Engineer: The target is a putative pre-16S rRNA nuclease from Candidatus Peribacteria, possibly a single domain of it: MARLLALDIGTKRTGVAYLDDAVGVPLPLDTLQHRSTAALVAQLEQLIRARSIDQLIIGLPLLPSGEEGSQARLVRSVAAEIGSLGLPILLKDERYTTPRGPQSDPDAIAALNLLSTVIPKHQEDC

The starting binder is this nanobody: DVQLQESGGGLVQAGGSLRLSCAASGSISDFLMIGWWRQAPGKEREFVARILDSGSIGLADSVKGRFTISIDSAENTLALQMNRLKPEDTAVYYCFALLDRSYWGQGTQVTVSS

Folding the sequences together gives this model.
């Protein structure tokens, strides 16, 4: 049973979603605003403690070709710094996470889609 | 899949030195971050030192001035030079790497006798 945090990392904003594996339903959280990677890491540390997060899922925004562009390089640089927090991290390909419907925060939607790719099949037993 | 293997642990008297090594199955130059964590009995695992792919080095305050972290690219190994060891440094030391996900070694025991 794990508590997961999914991150859609951007230059100044990071979309966030939360999943308690026992519950099986991803929930969006408030988008984090940050002026630096250090500020983001500090906010993540607080959130990790507050929700007892066990694992991080970080979206990797590859180009449609599968090659890395400037956004993927940014994400890798930020993930390296987040790694200092010592939690398990998985970098997940975002090419298959398309936002759906009229949502209030596209960053949170991207983070929610990442979580849906890692949810165990416990939903079908309910 | 990345495998990490620590070596160099052992028993040393306070004030002594040890050098830990971590061999990686994947090229260390590809990692986003590589470093050392440690866990004393009954304690949470804690950060010791790491190197980012940018070359940036970070050390825990408790080990600054005593420990040095380095990469030997030719040998594809990470090292931790531990000087002026204290009994408080007694722990299992784990190699950690971030690539597509986090990877941990099995750990090597360091025991510092007073």
């Amino acid at each position: 049973m794990a508590r997961l945090l999914a991150l859609d990392i951007g230059t100044k904003r990071t979309g966030v979603a939360y999943l308690d594996d026992a519950v099986g339903v991803p929930l969006p959280l408030d988008t984090l605003q940050h002026r630096s990677t250090a500020a983001l890491v500090a906010q993540l540390e607080q959130l990790i403690r507050a929700r007892s997060i066990d694992q991080l899922i970080i979206g990797l925004p590859l180009l449609p070709s599968g090659e890395e562009g400037s956004q993927a390089r940014l994400v890798r640089s930020v993930a390296a710094e987040i790694g200092s927090l010592g939690l398990p991290i998985l970098l997940k390909d975002e090419r298959y996470t398309t936002p759906r419907g009229p949502q209030s925060d596209p960053d949170a939607i991207a983070a929610l889609n990442l979580l849906s790719t890692v949810i165990p099949k416990h939903q079908e037993d309910c | 899949d990345v495998q990490l293997q620590e070596s160099g642990g052992g028993l040393v008297q306070a004030g002594g030195s040890l050098r830990l090594s971590c061999a990686a199955s994947g090229s260390i130059s590809d990692f986003l971050m590589i470093g050392w964590w440690r866990q004393a009995p009954g304690k949470e695992r804690e950060f010791v030192a790491r190197i980012l792919d940018s070359g940036s080095i970070g050390l825990a305050d408790s080990v600054k001035g005593r420990f040095t972290i380095s990469i030997d690219s030719a040998e594809n190994t990470l090292a931790l030079q531990m000087n002026r060891l204290k009994p408080e440094d007694t722990a299992v030391y784990y190699c950690f790497a971030l690539l597509d996900r986090s990877y941990w070694g099995q750990g090597t025991q360091v025991t510092v006798s007073s």

Where does it sit?

Analyst: On a target helix that includes Arg76 to Leu85, the loop after it, and the strand Ile89 to Leu91. Every structure and outcome here comes from computation, with nothing measured. Numbering is sequential along each chain.

Binder Leu32 and Met33 in CDR1 and Arg50 and Leu52 in CDR2 face the helix. In CDR3, Asp100 and Ser102 pair with the target strand through backbone hydrogen bonds.

Engineer: All edits are to the binder, and the best design so far is the parent sequence. How does a mutant with D53E, F96W and R101L fare?

Analyst: It ranks far lower. In the parent sequence, Asp53 has no steady contact, Phe96 grazes target Gly83 and Leu87, and Arg101 rests on target Leu90. The mutant cannot be placed reliably, and no single edit can be blamed.

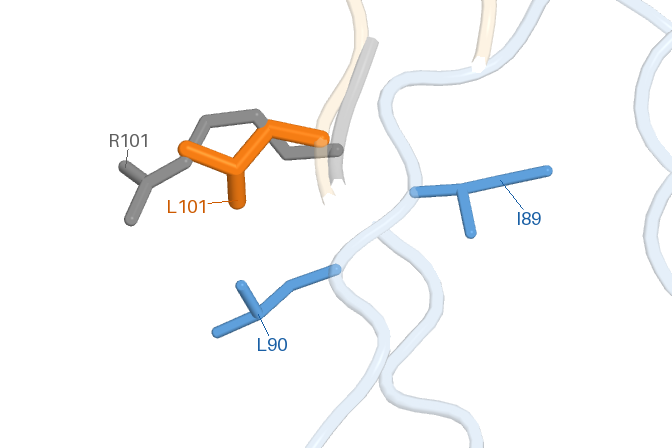
R101L overlaid on the parent's pose, with the old side chain gray, the new one orange, and target Ile89 and Leu90 blue. Each close-up shows one of several predicted models, with close polar atoms joined by dashes; the discussion ignores those that don't recur across predictions.

Engineer: What about F96M?

Analyst: Predicted affinity increases, and Met96 joins the parent sequence. The ring brushed target Gly83 and Leu87, while methionine brushes only Gly83. A slimmer, flexible side chain may fit more easily, though such light contacts explain little.

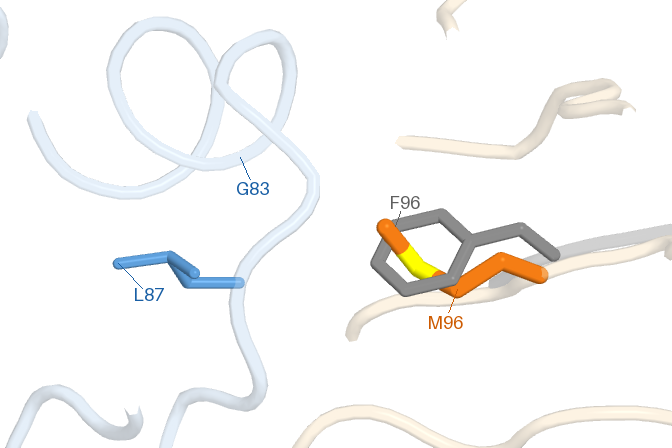
F96M beside target Gly83 and Leu87.

Engineer: And L98N?

Analyst: That is computed to be strongly unfavorable. Binder Leu98 lies against target Ala79 and Ile89, bridging helix and strand, and with asparagine no dependable pose emerges. Burying a polar amide against those nonpolar side chains is probably costly.

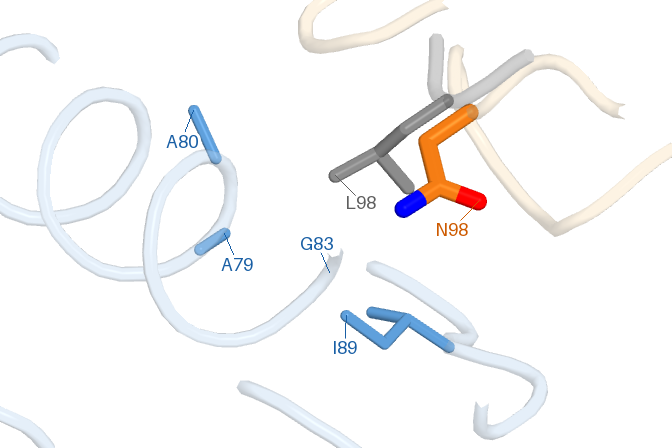
L98N among target Ala79, Ala80, Gly83 and Ile89.

Engineer: How do L32F, L52I and R101K do together?

Analyst: The mutant is far inferior by the score. Phe32 keeps leucine's contact with target Arg76 but loses Ala80, while Ile52 and Lys101 still meet target Ala80 and Leu90, respectively. Binder Arg50 trades its hydrogen bond to target Ser84 for a salt bridge with Glu81. Binder Met33 gains target Ala80 and binder Phe47 gains target Ser84, apparently without making up for the losses.

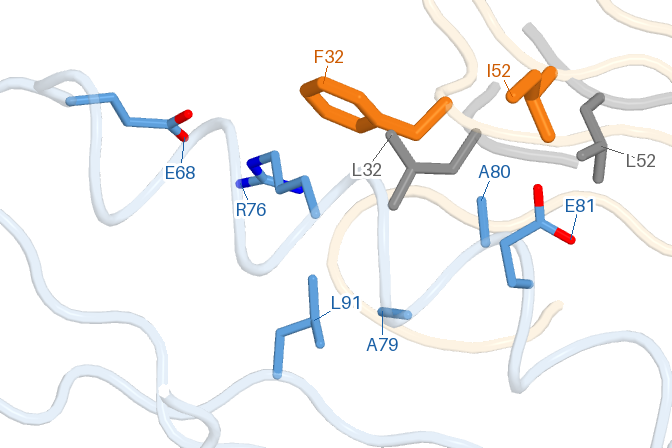
L32F and L52I with target residues including Arg76, Ala80 and Glu81.

Engineer: What does D100W do?

Analyst: Predicted affinity decreases sharply. Tryptophan keeps aspartate's backbone hydrogen bond with target Leu91, so the contacts don't explain the drop.

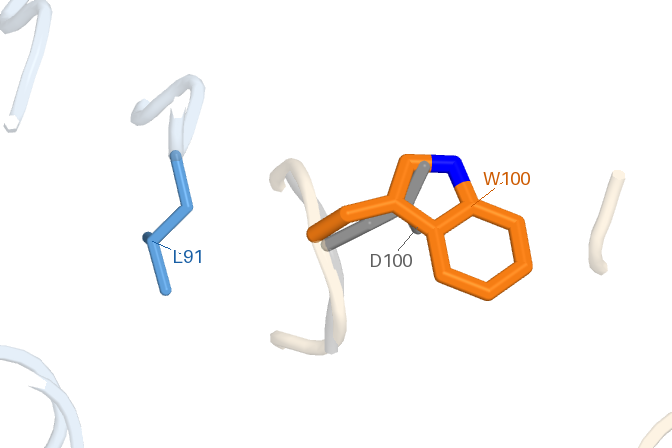
D100W next to target Leu91.

Engineer: And L52Y, R101Y and S102F?

Analyst: They rank far lower, with no trustworthy pose. Binder Leu52 had touched target Ala80, and binder Arg101 target Leu90. Binder Ser102 had nestled against target Pro88, bonding to the Ile89 backbone through both its own backbone and its hydroxyl. Phenylalanine lacks that hydroxyl and may crowd the strand, but the other edits could contribute.

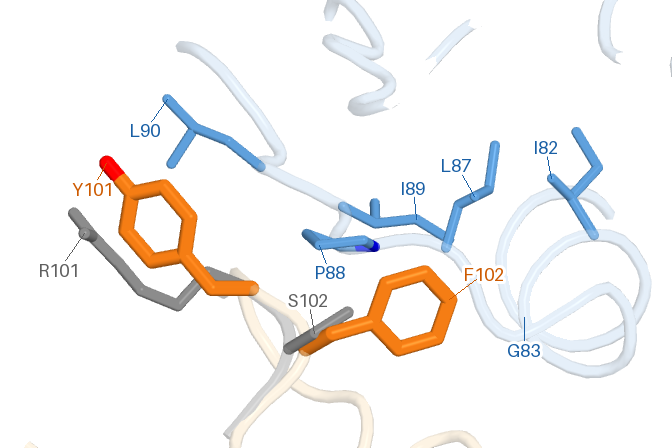
S102F and R101Y overlaid on the parent's pose, near target Pro88, Ile89 and Leu90.

Engineer: What happens with L32R?

Analyst: It is computed to be very unfavorable. Leucine sits against target Arg76 and Ala80, whereas the mutant has no reliable placement. A long, positive side chain may be repelled by that arginine.

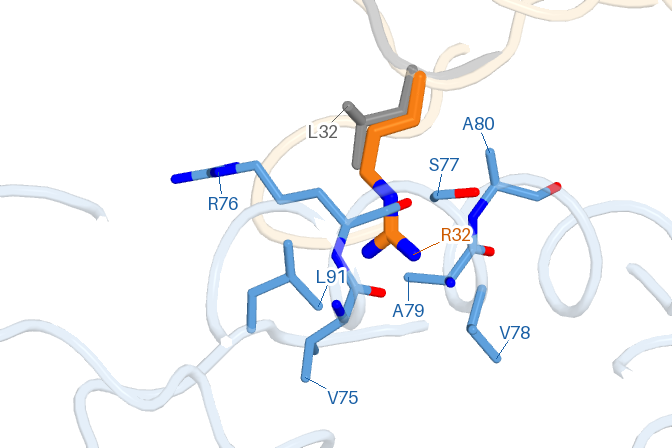
L32R overlaid on the parent's pose, near target Arg76, Ala79 and Ala80.

Engineer: And L32P?

Analyst: This mutant ranks far lower, and its pose is uncertain. Proline probably cannot span target Arg76 and Ala80 as leucine does, and it may distort CDR1. Both replacements suggest a need for leucine's nonpolar shape.

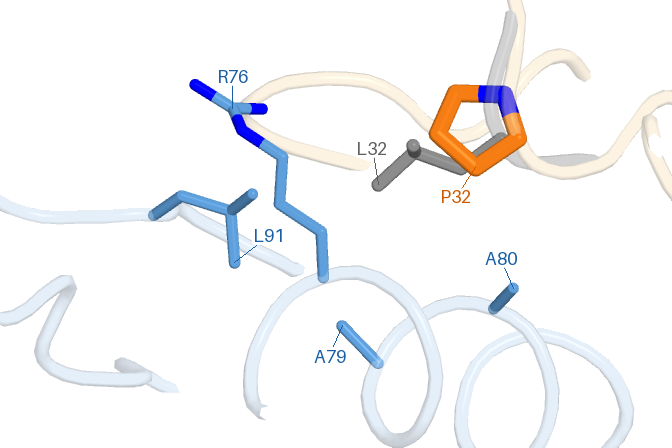
L32P overlaid on the parent's pose, with target Arg76, Ala79, Ala80 and Leu91.

Engineer: How about S56D?

Analyst: It is superior by the score, so the parent sequence now carries F96M and S56D. Neither serine nor aspartate at this CDR2 position contacts the target steadily, but binder Met33 gains packing against target Ala80. The benefit may be indirect.

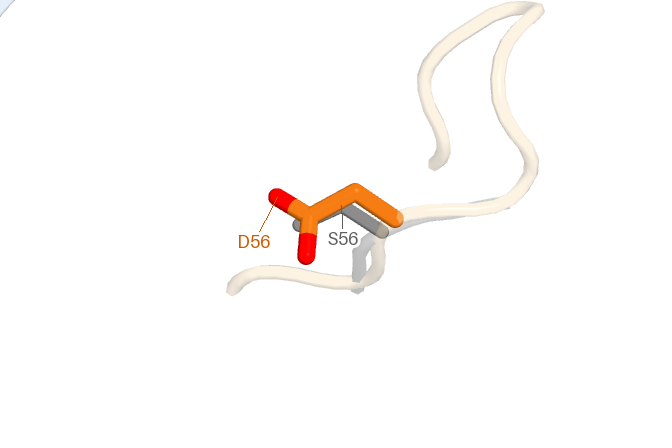
S56D, with no target residue close enough to draw.

Engineer: What does D100Y give?

Analyst: A large decrease in predicted affinity. The backbone bond to target Leu91 survives, but the pose shifts. Binder Met33 loses target Ala80, and binder Leu98 loses target Ala79, so an edit along the strand seems to disturb packing on the helix.

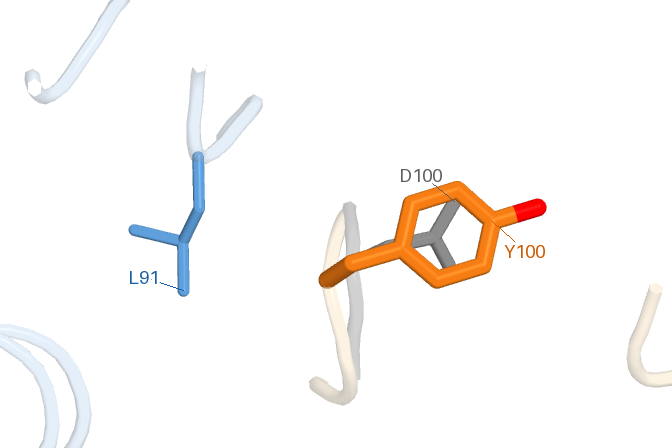
D100Y beside target Leu91.

Engineer: And D100F?

Analyst: It is far inferior by the score. Phenylalanine keeps the backbone bond to target Leu91 and adds a contact with target Arg76, which leaves the drop unexplained. With tryptophan, tyrosine and phenylalanine all faring poorly, aspartate's small size or negative charge may matter.

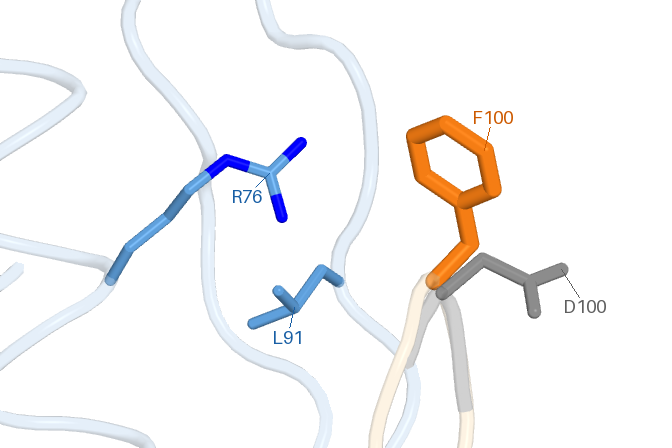
D100F with target Arg76 and Leu91.

Engineer: What about L99S, R101K and S102V?

Analyst: That set is computed to be highly unfavorable, and no convincing complex forms. In the parent sequence, Leu99 skims target Arg76 and Leu91, and Arg101 covers target Leu90. Valine cannot replace the hydroxyl bond from binder Ser102 to target Ile89, which is one possible cause among these edits.

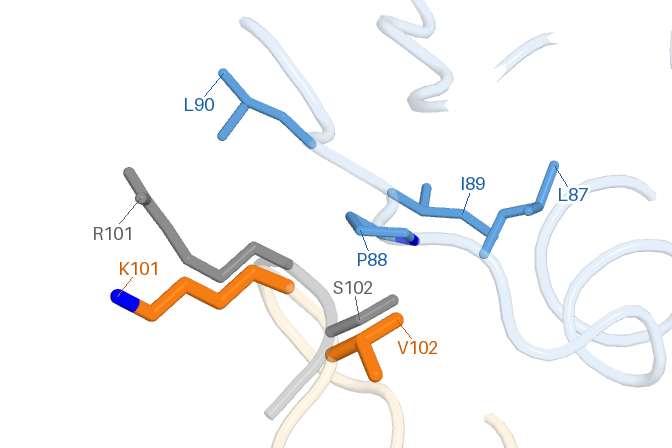
S102V and R101K along target Leu87, Pro88, Ile89 and Leu90.

Engineer: How does the mutant with L32I, M96L and S102N compare?

Analyst: It ranks much lower and cannot be positioned with confidence. The edits alter binder Leu32's fit on target Arg76 and Ala80, binder Met96's light touch on target Gly83, and binder Ser102's bonding to target Ile89. Keeping similar polarity seems insufficient when shapes change, though the effects can't be separated.

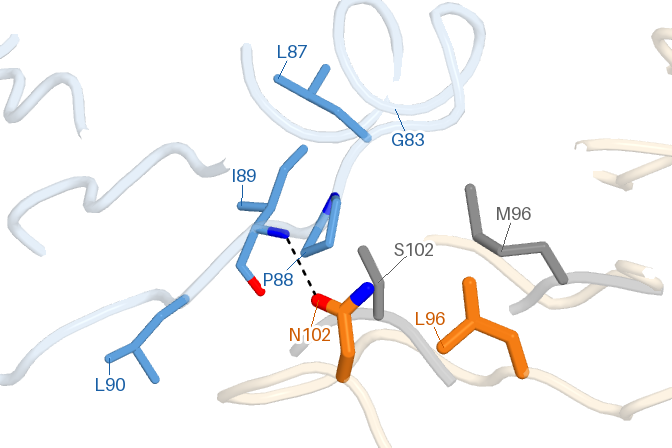
S102N and M96L near target Gly83, Pro88 and Ile89.

Engineer: And R50T, D100W and S102L?

Analyst: Predicted affinity decreases greatly, and the pose is unresolved. The side chains that bonded to target Ser84 and Ile89, binder Arg50 and Ser102, are both gone. D100W, opposite target Leu91, was already unfavorable alone.

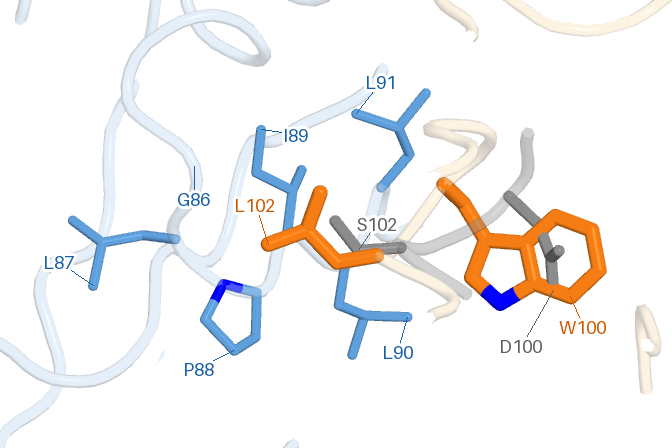
S102L and D100W overlaid on the parent's pose, along target Gly86 to Leu91.

Engineer: What of R50Y, L52K and D100T?

Analyst: By the score, the mutant is far inferior, with no credible placement. Binder Arg50 had bonded to target Ser84, binder Leu52 had lain against target Ala80 and Glu81, and binder Asp100 had paired with target Leu91. Disturbing CDR2's hold on the helix is plausible, but no edit is isolated.

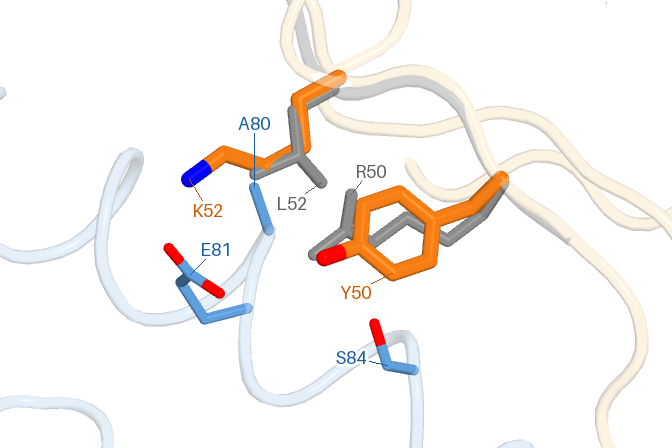
L52K and R50Y overlaid on the parent's pose, facing target Ala80, Glu81 and Ser84.

Engineer: And L52Y alone?

Analyst: It ranks far lower. Tyrosine touches target Ala80 and Glu81 as leucine did, but binder Leu32 loses its own contact with Ala80. The larger ring may keep CDR1 from settling on the helix.

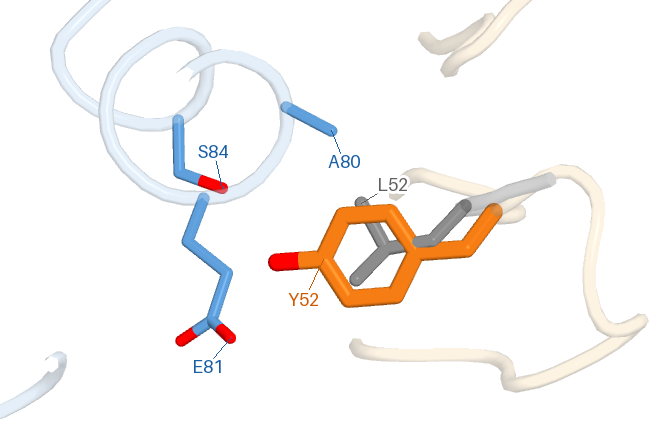
L52Y beside target Ala80, Glu81 and Ser84.

Engineer: How does M33F fare?

Analyst: The edit is computed to be strongly unfavorable. Methionine lies over target Ala80 and Gly83, where small residues let the helix come close. The mutant has no reliable pose, perhaps because a rigid ring lacks room there.

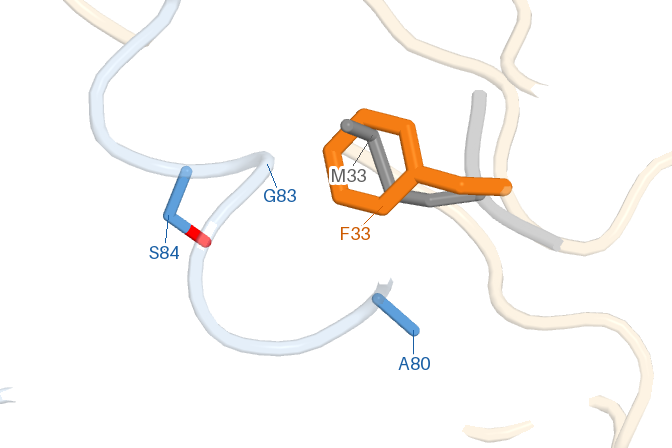
M33F facing target Ala80, Gly83 and Ser84.

Engineer: What about S29D, M33N and L99I?

Analyst: Predicted affinity increases, and all three enter the parent sequence. Asn33 keeps methionine's packing on target Ala80 and Gly83 and adds hydrogen bonds to the Ala80 backbone and to Ser84. Binder position 29 still has no steady contact, and Ile99, like leucine, only grazes target Arg76 and Leu91. Binder Leu52 loses target Glu81, and binder Leu98 loses target Ala79. The new bonds are a plausible reason for the gain, but no mutant isolates M33N.

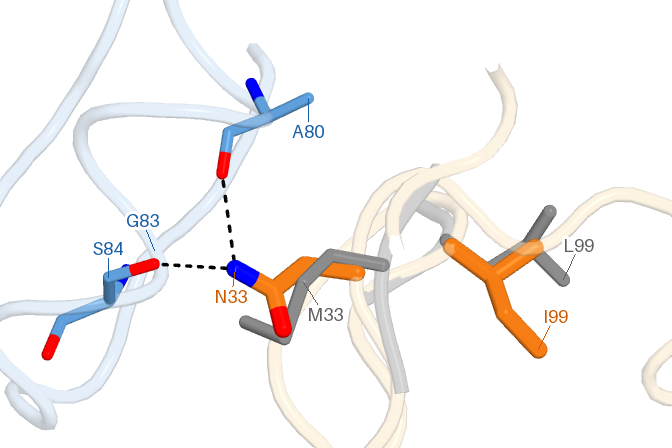
M33N and L99I, with target Ala80, Gly83 and Ser84.

Engineer: Which design is best overall?

Analyst: The one carrying S29D, M33N, S56D, F96M and L99I. It ranks far higher than the start and has a confidently predicted interface: DVQLQESGGGLVQAGGSLRLSCAASGSIDDFLNIGWWRQAPGKEREFVARILDSGDIGLADSVKGRFTISIDSAENTLALQMNRLKPEDTAVYYCMALIDRSYWGQGTQVTVSS

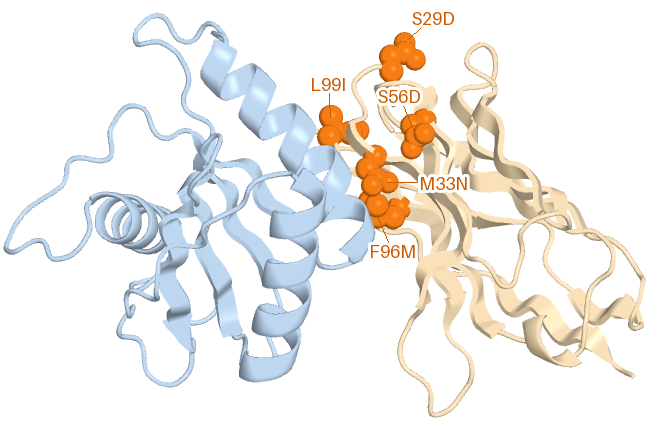
The whole final complex, with the target pale blue, the binder pale orange, and side chains that differ from the start as orange spheres.

Engineer: So what does this target want from a binder?

Analyst: On the helix, the predictions favor leucines at binder positions 32 and 52 around target Ala80, with binder Asn33 and Arg50 hydrogen bonding to target Ser84. Framework Trp37, Arg45 and Trp104 meet the target loop at Gly86, though no edit tests them.

Along the strand, they favor nonpolar binder Leu98 against target Ile89 and backbone pairing through binder Asp100 and Ser102, with the serine hydroxyl adding a bond. Binder Arg101 covers target Leu90. The preferences at binder positions 50, 101 and 102, and for Asn33, rest only on combined edits, whereas Met96 and Asp56 each help as single edits despite little or no contact.

In the binder, the predictions argue against aromatic rings at 33, 52 and 100, arginine or proline at 32, and a polar amide at 98.